The target was the small ribosomal subunit protein bS6 from Actinomycetota.

Target sequence: MREYEVMLILPAEADEKVVSTAADRITKVVSTKGGEVSNIDRWGRRRFAFEIDHANEGYYVVVSFTAEPSSQTELDRVLNLADEVIRHKVIALPAKGRHAKRAEARGGRPRSIDPDPDPEASPAPA

Starting binder sequence: MSIEEIQEALFELFLRIMRLMRKGEDPELARRYLRRFERLLRRLKDAGKISEENVEEQLEFVKQ

The predicted pose of the binder on its target:
């Protein structure tokens, strides 16, 4: 059982019913293996850096939950199919009370965004 | 990185930056993610997908 957060981008006009519907989808998936939603953090309406589905604004929500890692594939599938979810991104949180043995160095964070000490690695190539 | 890969990385970086800043944790890591975030935004601008104003808007938002 691990802690996760998922960022959901919902339609800009999403109301509490839309937010609740999205959170319920998460609960249904994770509860089959003993997980649960623990928090819903409403970040509000925000403009995209790039256009998504012909829209440039969405309603951002971060949902905190616990789940078995094996629930992740089904959660991604369910959220991909949800009409009210424009985008989602799930991240695993560091395990509480465990020093991240090798996880910080290898697998606890996405490799494509590992913090580098200096941004010089991207000269103006083209 | 394709445009789609850059956009996915931007979403993940945004989530990680905002999480660290809202919780007030590990500001050095947040700053490193923010530099990567800016670099990828500028790649979208150079590719003609967003404007310089979009880059500045996104950077100002995450720095609040």
């Amino acid at each position: 059982m691990r802690e996760y957060e998922v960022m959901l981008i919902l339609p800009a006009e999403a109301d509490e019913k839309v937010v609740s519907t999205a959170a319920d989808r998460i609960t249904k998936v994770v509860s089959t293996k003993g997980g649960e939603v623990s928090n819903i953090d409403r970040w509000g309406r925000r403009r995209f850096a790039f256009e998504i589905d012909h829209a440039n604004e969405g309603y951002y929500v971060v949902v905190s939950f616990t789940a078995e890692p094996s629930s992740q594939t089904e959660l991604d599938r369910v959220l991909n199919l949800a009409d009210e979810v424009i985008r989602h991104k799930v991240i695993a949180l560091p395990a509480k009370g465990r020093h991240a043995k090798r996880a910080e160095a290898r697998g606890g964070r996405p490799r494509s965004i590992d913090p580098d000490p200096d941004p010089e690695a991207s000269p103006a190539p083209a | 990185m394709s445009i789609e890969e850059i956009q996915e990385a931007l979403f993940e970086l945004f989530l990680r930056i905002m999480r660290l800043m809202r919780k007030g944790e590990d500001p050095e890591l947040a700053r490193r993610y923010l530099r990567r975030f800016e670099r990828l935004l500028r790649r979208l601008k150079d590719a003609g997908k967003i404007s310089e104003e979009n880059v500045e808007e996104q950077l100002e938002f995450v720095k609040q």

All structures and outcomes below reflect how a predictive model saw the interface, and none was measured in a laboratory.

Variant 1 changed phenylalanine 11 to leucine and arginine 16 to tyrosine in the binder's first helix, and predicted binding was about the same. Leu11 kept the contacts with target Phe50, Ile52 and Arg87 but did not reach Met7 or Ile9. Whereas Arg16 had rested on target Ile91 and Ile113, Tyr16 lay against Pro110 and hydrogen-bonded to the backbone of Gly108 and Arg109. Gains and losses may have cancelled, and the starting design remained the running best.

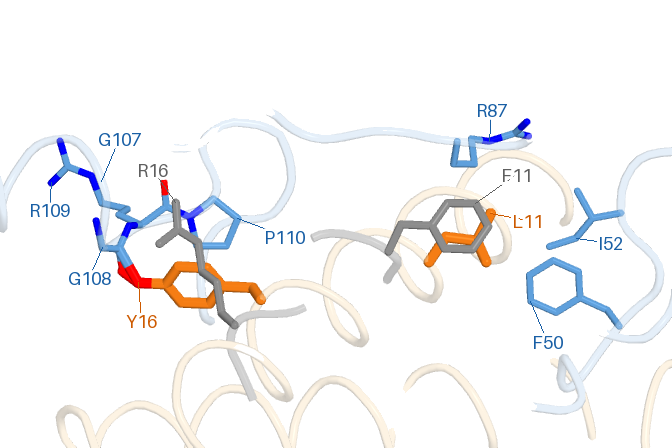
Phenylalanine 11 to leucine and arginine 16 to tyrosine (old side chains gray, new orange), with target Phe50, Ile52, Arg87 and Gly107 to Pro110 in blue. Only one of the repeated predictions is pictured each time, with dashes for its possible hydrogen bonds; a bond that most other predictions lack is treated as absent in the text.

Variant 2 swapped phenylalanine 61 to glutamine in the binder's third helix, which strengthened predicted binding. The ring had leaned on target Arg46, while Gln61 lay against Arg47 and hydrogen-bonded to its backbone. An amide can satisfy exposed backbone groups on a strand as a phenyl ring cannot, which probably outweighed the loss of a hydrogen bond from binder Gln58 to target Arg46. This variant became the running best.

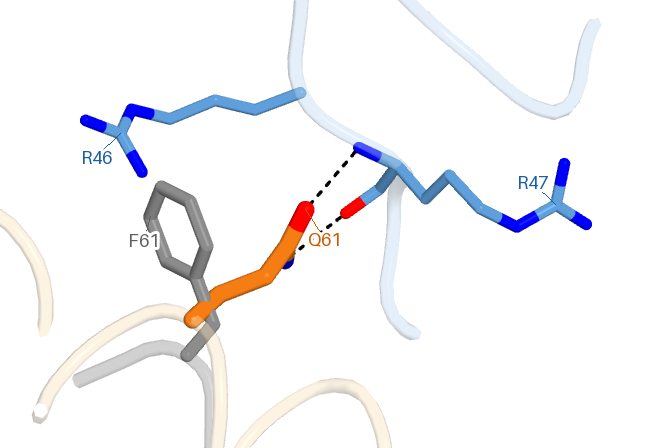
Phenylalanine 61 to glutamine, beside target Arg46 and Arg47.

With leucine 10 to isoleucine in the first helix, variant 3 was about as likely to bind as the running best, by the model. Leu10 only grazed target Phe50, and Ile10 was similarly peripheral to Ala49 and Phe50. Exchanging one hydrophobic shape for another seemed to matter little here, and the swap was not kept.

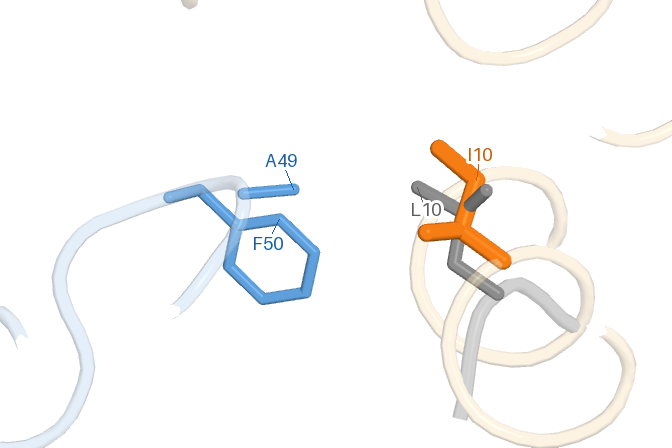
Leucine 10 to isoleucine, near target Ala49 and Phe50.

Variant 4, phenylalanine 14 to leucine in the middle of the first helix, left predicted binding essentially unchanged. Phe14 had touched target Trp43, Arg46 and Tyr60, whereas Leu14 reached only Tyr60. A smaller hydrophobic residue was apparently enough, but it offered no advantage and Phe14 stayed.

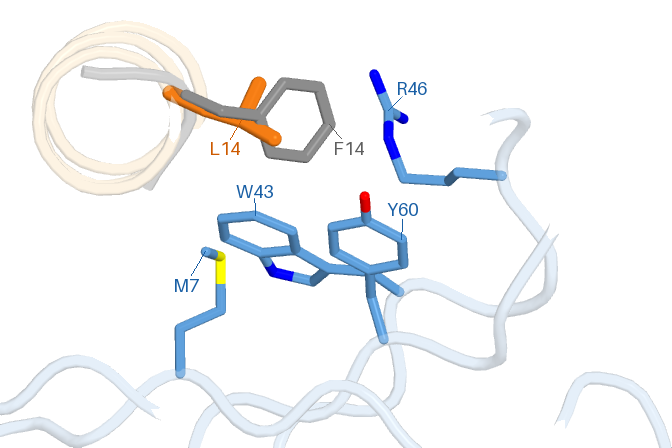
Phenylalanine 14 to leucine, with target Met7, Trp43, Arg46 and Tyr60.

In variant 5, glutamate 12 to histidine in the first helix weakened predicted binding. Glu12 had formed a salt bridge with target Lys89, hydrogen-bonded to Ser112 and touched Ile113. Histidine, usually uncharged, only brushed Lys89. The binder also shifted, and its Leu13 and Arg16 left target Ile113. Loss of the charge pair was a likely cause, and Glu12 was retained.

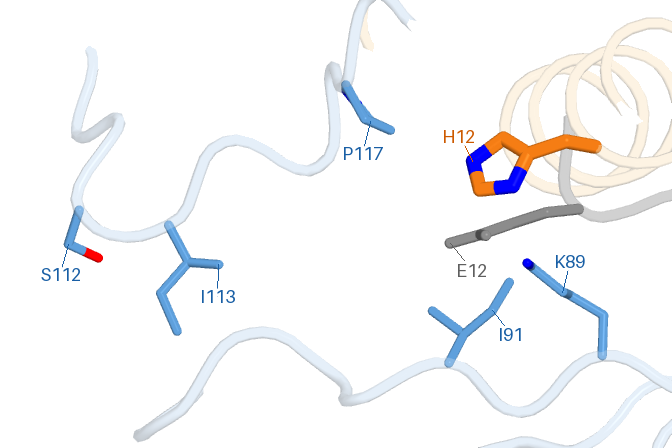
Glutamate 12 to histidine, with target Lys89, Ser112 and Ile113.

Variant 6 changed glutamate 8 to valine, one helical turn earlier, and was less likely to bind, by the model. The salt bridge from Glu8 to target Arg87 gave way to a glancing contact, as valine is short and has no charge. The binder moved, taking its Glu12, Leu13 and Arg16 off target Ile113. The acid probably helped position the helix along this basic strand of the target, and the swap was dropped.

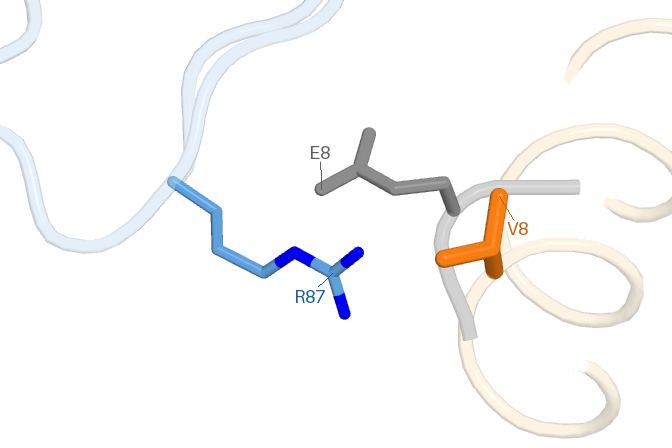
Glutamate 8 to valine, opposite target Arg87.

Variant 7 changed glutamine 7 to glutamate near the start of the first helix, with no appreciable effect on predicted binding. Both side chains lay against target Phe50. Their shapes are nearly identical and the added charge found no partner, which may explain the indifference. The running best stood.

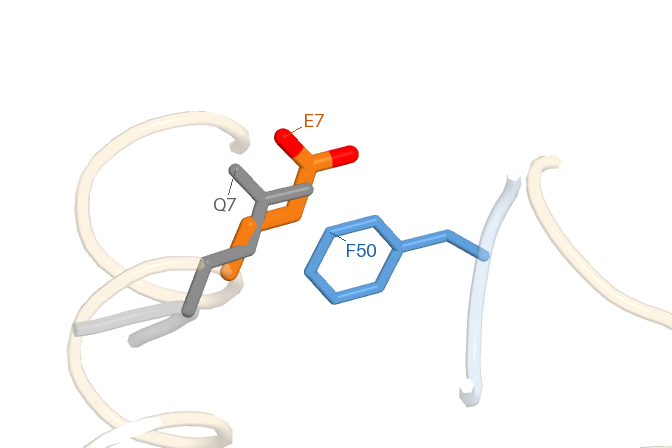
Glutamine 7 to glutamate, beside target Phe50.

Variant 8 changed glutamine 7 to lysine, and the model judged it more likely to bind. Lys7 also rested on target Phe50, and Leu44 in the binder's second helix regained a contact with that ring that had been lost in variant 2. Lysine's long hydrocarbon stem and positive tip can both suit an aromatic face, although the contacts did not establish which mattered. Lys7 was carried forward.

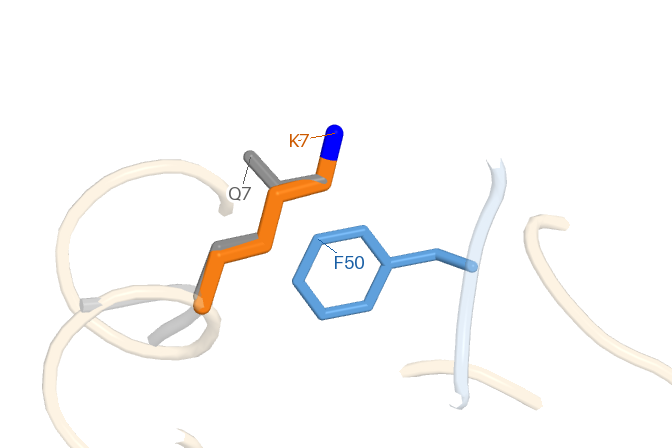
Glutamine 7 to lysine, beside target Phe50.

Variant 9 combined alanine 9 to glycine with phenylalanine 11 to tyrosine, and predicted binding was much weaker. Position 9 stayed at the fringe of target Ile113, while Tyr11 kept target Ile9, Phe50, Ile52 and Arg87 but lost Met7. That loss explained little, since variant 1 had tolerated it. Glycine may have destabilized the first helix, or the tyrosine hydroxyl may have been costly to bury among mostly hydrophobic neighbors. Neither swap was tested alone or kept.

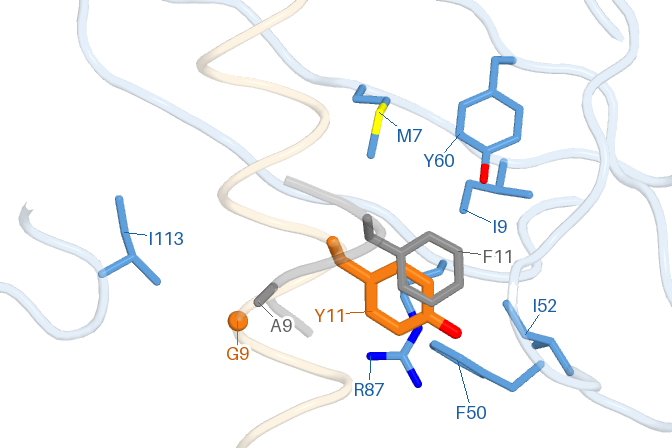
Alanine 9 to glycine and phenylalanine 11 to tyrosine, with target Met7, Ile9, Phe50, Ile52, Arg87 and Ile113.

Leucine 10 to threonine gave variant 10 weaker predicted binding. Like leucine, Thr10 scarcely met target Phe50, but the binder shifted and its Phe11 came away from target Phe50 and Ile52. Since isoleucine, which also branches near the backbone, had been tolerated, threonine's polarity or smaller size was the likelier problem. Leu10 stayed.

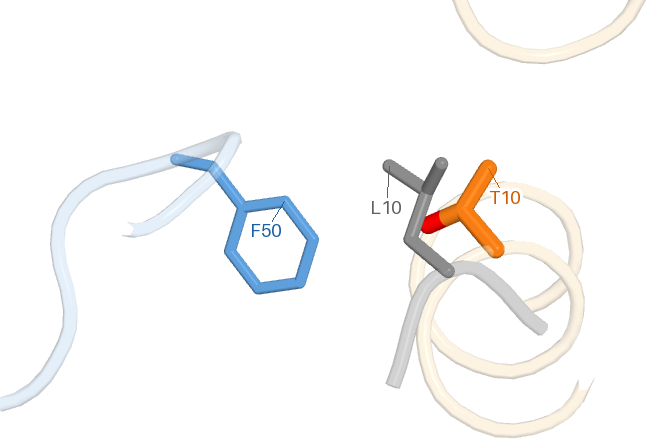
Leucine 10 to threonine, near target Phe50.

Variant 11 paired phenylalanine 11 to leucine with leucine 15 to methionine, and predicted binding grew stronger. Leu11 touched only the target loop residues Phe50 and Ile52, giving up Met7, Ile9 and Arg87. A turn along the helix, Met15 kept target Met7 and exchanged Trp43 and Ile91 for Ile9 and Tyr60, while binder Leu10 settled onto target Phe50. Flexible methionine may have filled space vacated by the ring, but neither swap could be credited separately. Both entered the running best.

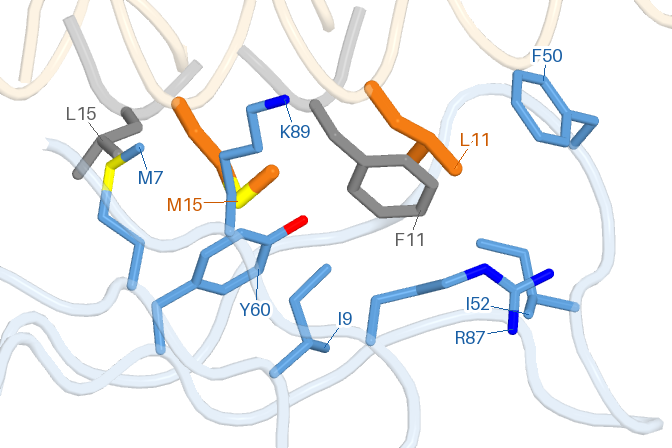
Phenylalanine 11 to leucine and leucine 15 to methionine, with target Met7, Ile9, Phe50, Ile52 and Tyr60.

In the second helix, variant 12 changed arginine 36 to lysine and arginine 39 to tyrosine, and was about equally likely to bind, by the model. Arg36 had skimmed target Asp114 to Asp116, whereas Lys36 touched Ala121. Arg39 had formed a salt bridge with target Asp118, but Tyr39 found no lasting partner. The binder shifted and gained contacts with target Arg46 and Glu5, so either these compensated or the bridge had contributed little. The swaps were not adopted.

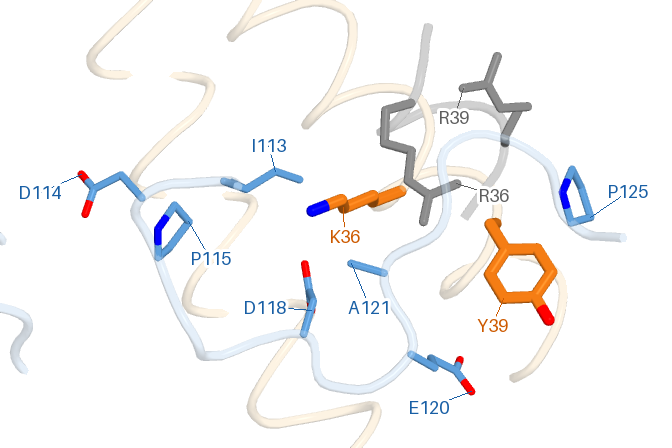
Arginine 36 to lysine and arginine 39 to tyrosine, with target Asp114, Pro115, Asp118 and Ala121.

Variant 13 changed arginine 36 to histidine and aspartate 46 to isoleucine, also in the second helix, and predicted binding held roughly level. In place of arginine's glancing contacts, His36 hydrogen-bonded to the backbone of target Ser112 and lay against Ile113. Binder position 46 had no persistent target contact in either form. New contacts with the target's C-terminal tail may have been worth little if that stretch was flexible. The running best was unchanged.

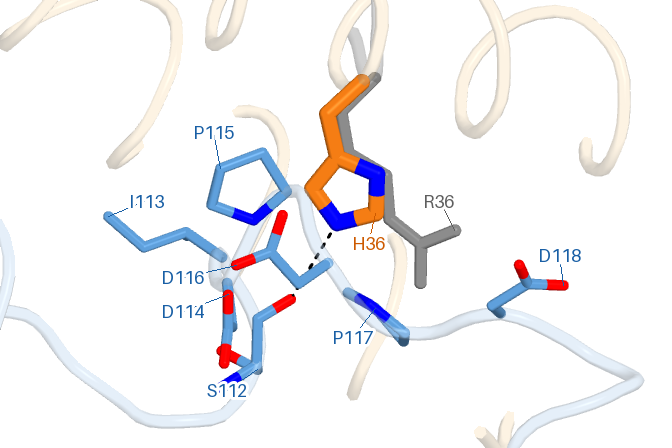
Arginine 36 to histidine, along target Ser112 to Asp118.

Variant 14 carried alanine 9 to leucine and methionine 18 to serine in the first helix and was, by the model, more likely to bind. Neither Ala9 nor Leu9 engaged the target steadily, and Ser18 sat against target Trp43 as Met18 had. The contacts did not explain the gain or show which swap produced it. Both were carried forward.

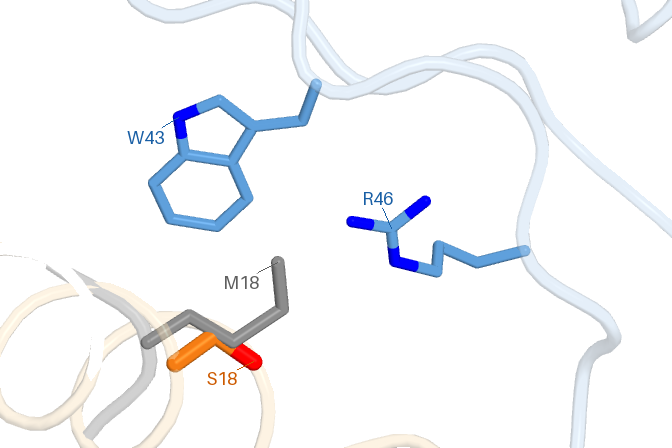
Methionine 18 to serine, with target Trp43 and Arg46.

Variant 15 returned leucine 11 to phenylalanine and methionine 15 to leucine, which weakened predicted binding. Phe11 left target Phe50 and Ile52 for Met7, Ile9 and Arg87 to Lys89, and Leu15 added target Val62 and Ile91 to Met7. Despite this wider reach, the binder was displaced and its Leu10 lost target Phe50. As in variant 10, a looser hold on that loop may have been responsible. Leu11 and Met15 were retained.

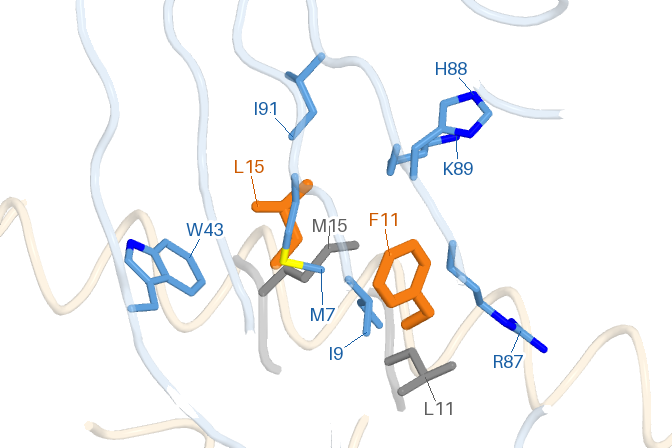
Leucine 11 to phenylalanine and methionine 15 to leucine, with target Met7, Ile9, Arg87 to Lys89 and Ile91.

With phenylalanine 14 to glutamine and arginine 36 to methionine, variant 16 was less likely to bind, by the model. Gln14 lost the contact with target Arg46 but hydrogen-bonded to Tyr60 and the backbone of Arg47. Met36 touched target Ile113 in place of Pro117 and a salt bridge to Asp116, and the binder shifted. The new hydrogen bonds may not have repaid the loss of hydrophobic surface or of the charge pair. Both swaps were discarded.

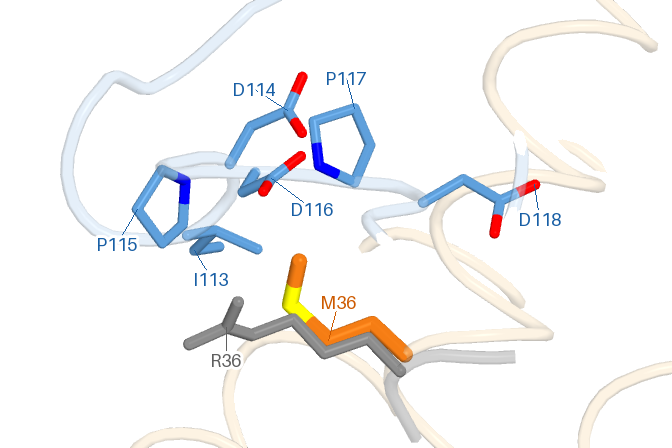
Arginine 36 to methionine, along target Ile113 to Asp118.

Variant 17 returned glutamine 61 to phenylalanine, and predicted binding became far weaker. Phe61 still touched target Arg47 but lost both the hydrogen bond to its backbone and the contact with Arg46. Together with variant 2, this single swap favored glutamine in two different backgrounds, most plausibly through that hydrogen bond. Gln61 stayed.

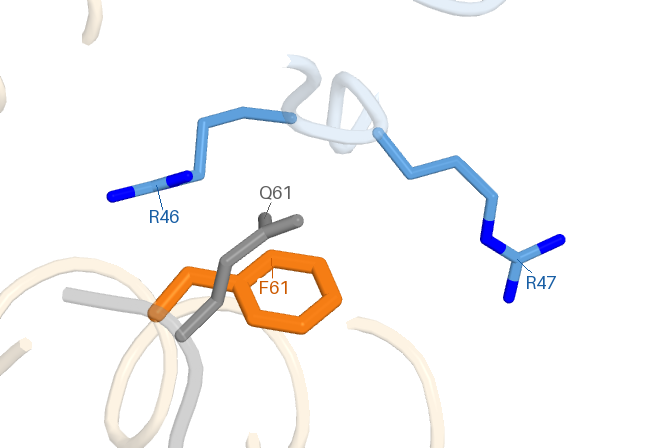
Glutamine 61 to phenylalanine, beside target Arg46 and Arg47.

Glutamate 8 to methionine and glutamate 12 to methionine made variant 18 much less likely to bind, by the model. The salt bridges to target Arg87 and Lys89 disappeared, and the binder changed position. Met8 had no stable partner, while Met12 lay against target Lys89, Pro115 and Asp116. Nonpolar contact seemed a poor substitute for charge pairing, in line with variants 5 and 6, and both glutamates were kept.

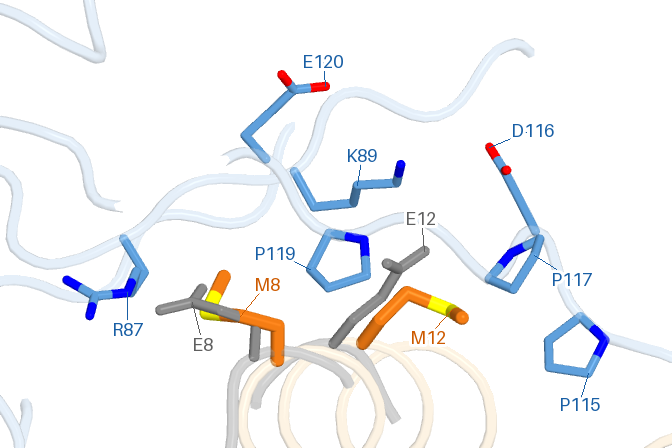
Glutamate 8 to methionine and glutamate 12 to methionine, with target Arg87, Lys89, Pro115 and Asp116.

Variant 19 changed glutamate 12 to tyrosine and, in the third helix, asparagine 54 to phenylalanine, giving much weaker predicted binding. Tyr12 stayed against target Lys89 without the salt bridge. Asn54 had only grazed target Ala49, whereas Phe54 spread over Arg47, Phe48 and Ala49, and binder Leu44 lost target Phe50. The missing charge fitted the other results at position 12, although the bulky Phe54 may also have contributed. Neither swap was adopted.

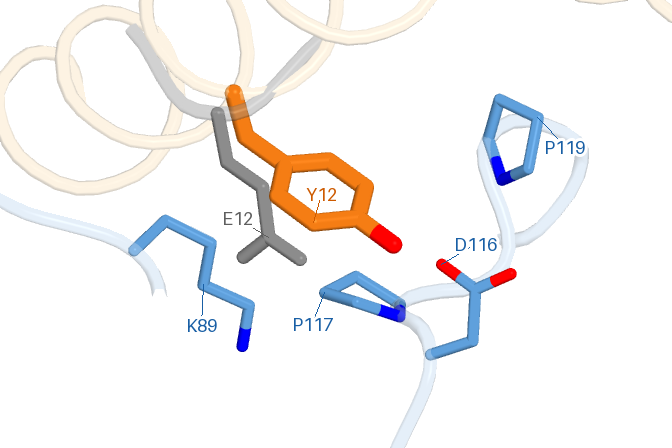
Glutamate 12 to tyrosine, with target Lys89, Asp116, Pro117 and Pro119.

The best design overall was variant 14, with a confidently modelled interface and much stronger predicted binding than the starting design. It differed from the start in carrying Lys7, Leu9, Leu11, Met15, Ser18 and Gln61.

Final binder sequence: MSIEEIKELLLELFMRISRLMRKGEDPELARRYLRRFERLLRRLKDAGKISEENVEEQLEQVKQ

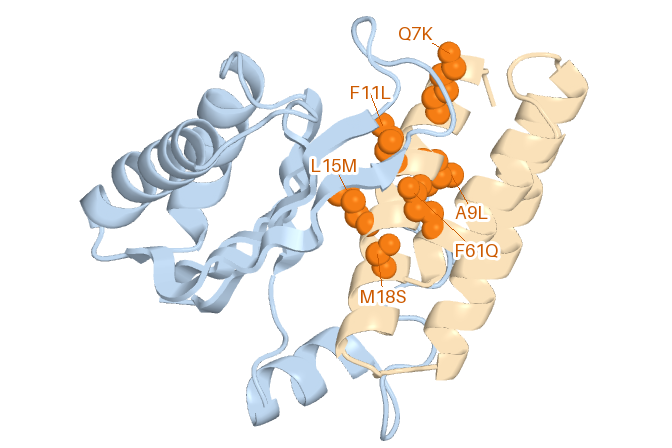
The final complex, with the target pale blue, the binder pale orange and side chains that differ from the start as orange spheres.

Overall, the predictions favored a first helix that combined acidic and hydrophobic side chains. Binder Glu8 and Glu12 paired with target Arg87 and Lys89, and every variant lacking either had weaker predicted binding. The target loop bearing Phe50 and Ile52 was best served by lysine at binder position 7, a sizeable hydrophobic residue at 10 and leucine at 11, the last together with methionine at 15 against target Met7. Binder position 14 accepted phenylalanine or leucine against target Tyr60, and Leu9 and Ser18 were supported only as a pair. Binder Arg19, Arg22 and Lys23 formed salt bridges with target Glu5 or Asp41, but were never varied.

On the third helix, the predictions favored glutamine at position 61, able to hydrogen-bond to the backbone of target Arg47, while extra contacts with the target's tail brought no evident benefit. They argued against removing either glutamate, placing a small polar residue at binder position 10, restoring Phe11 and Leu15 together, or putting phenylalanine at position 61.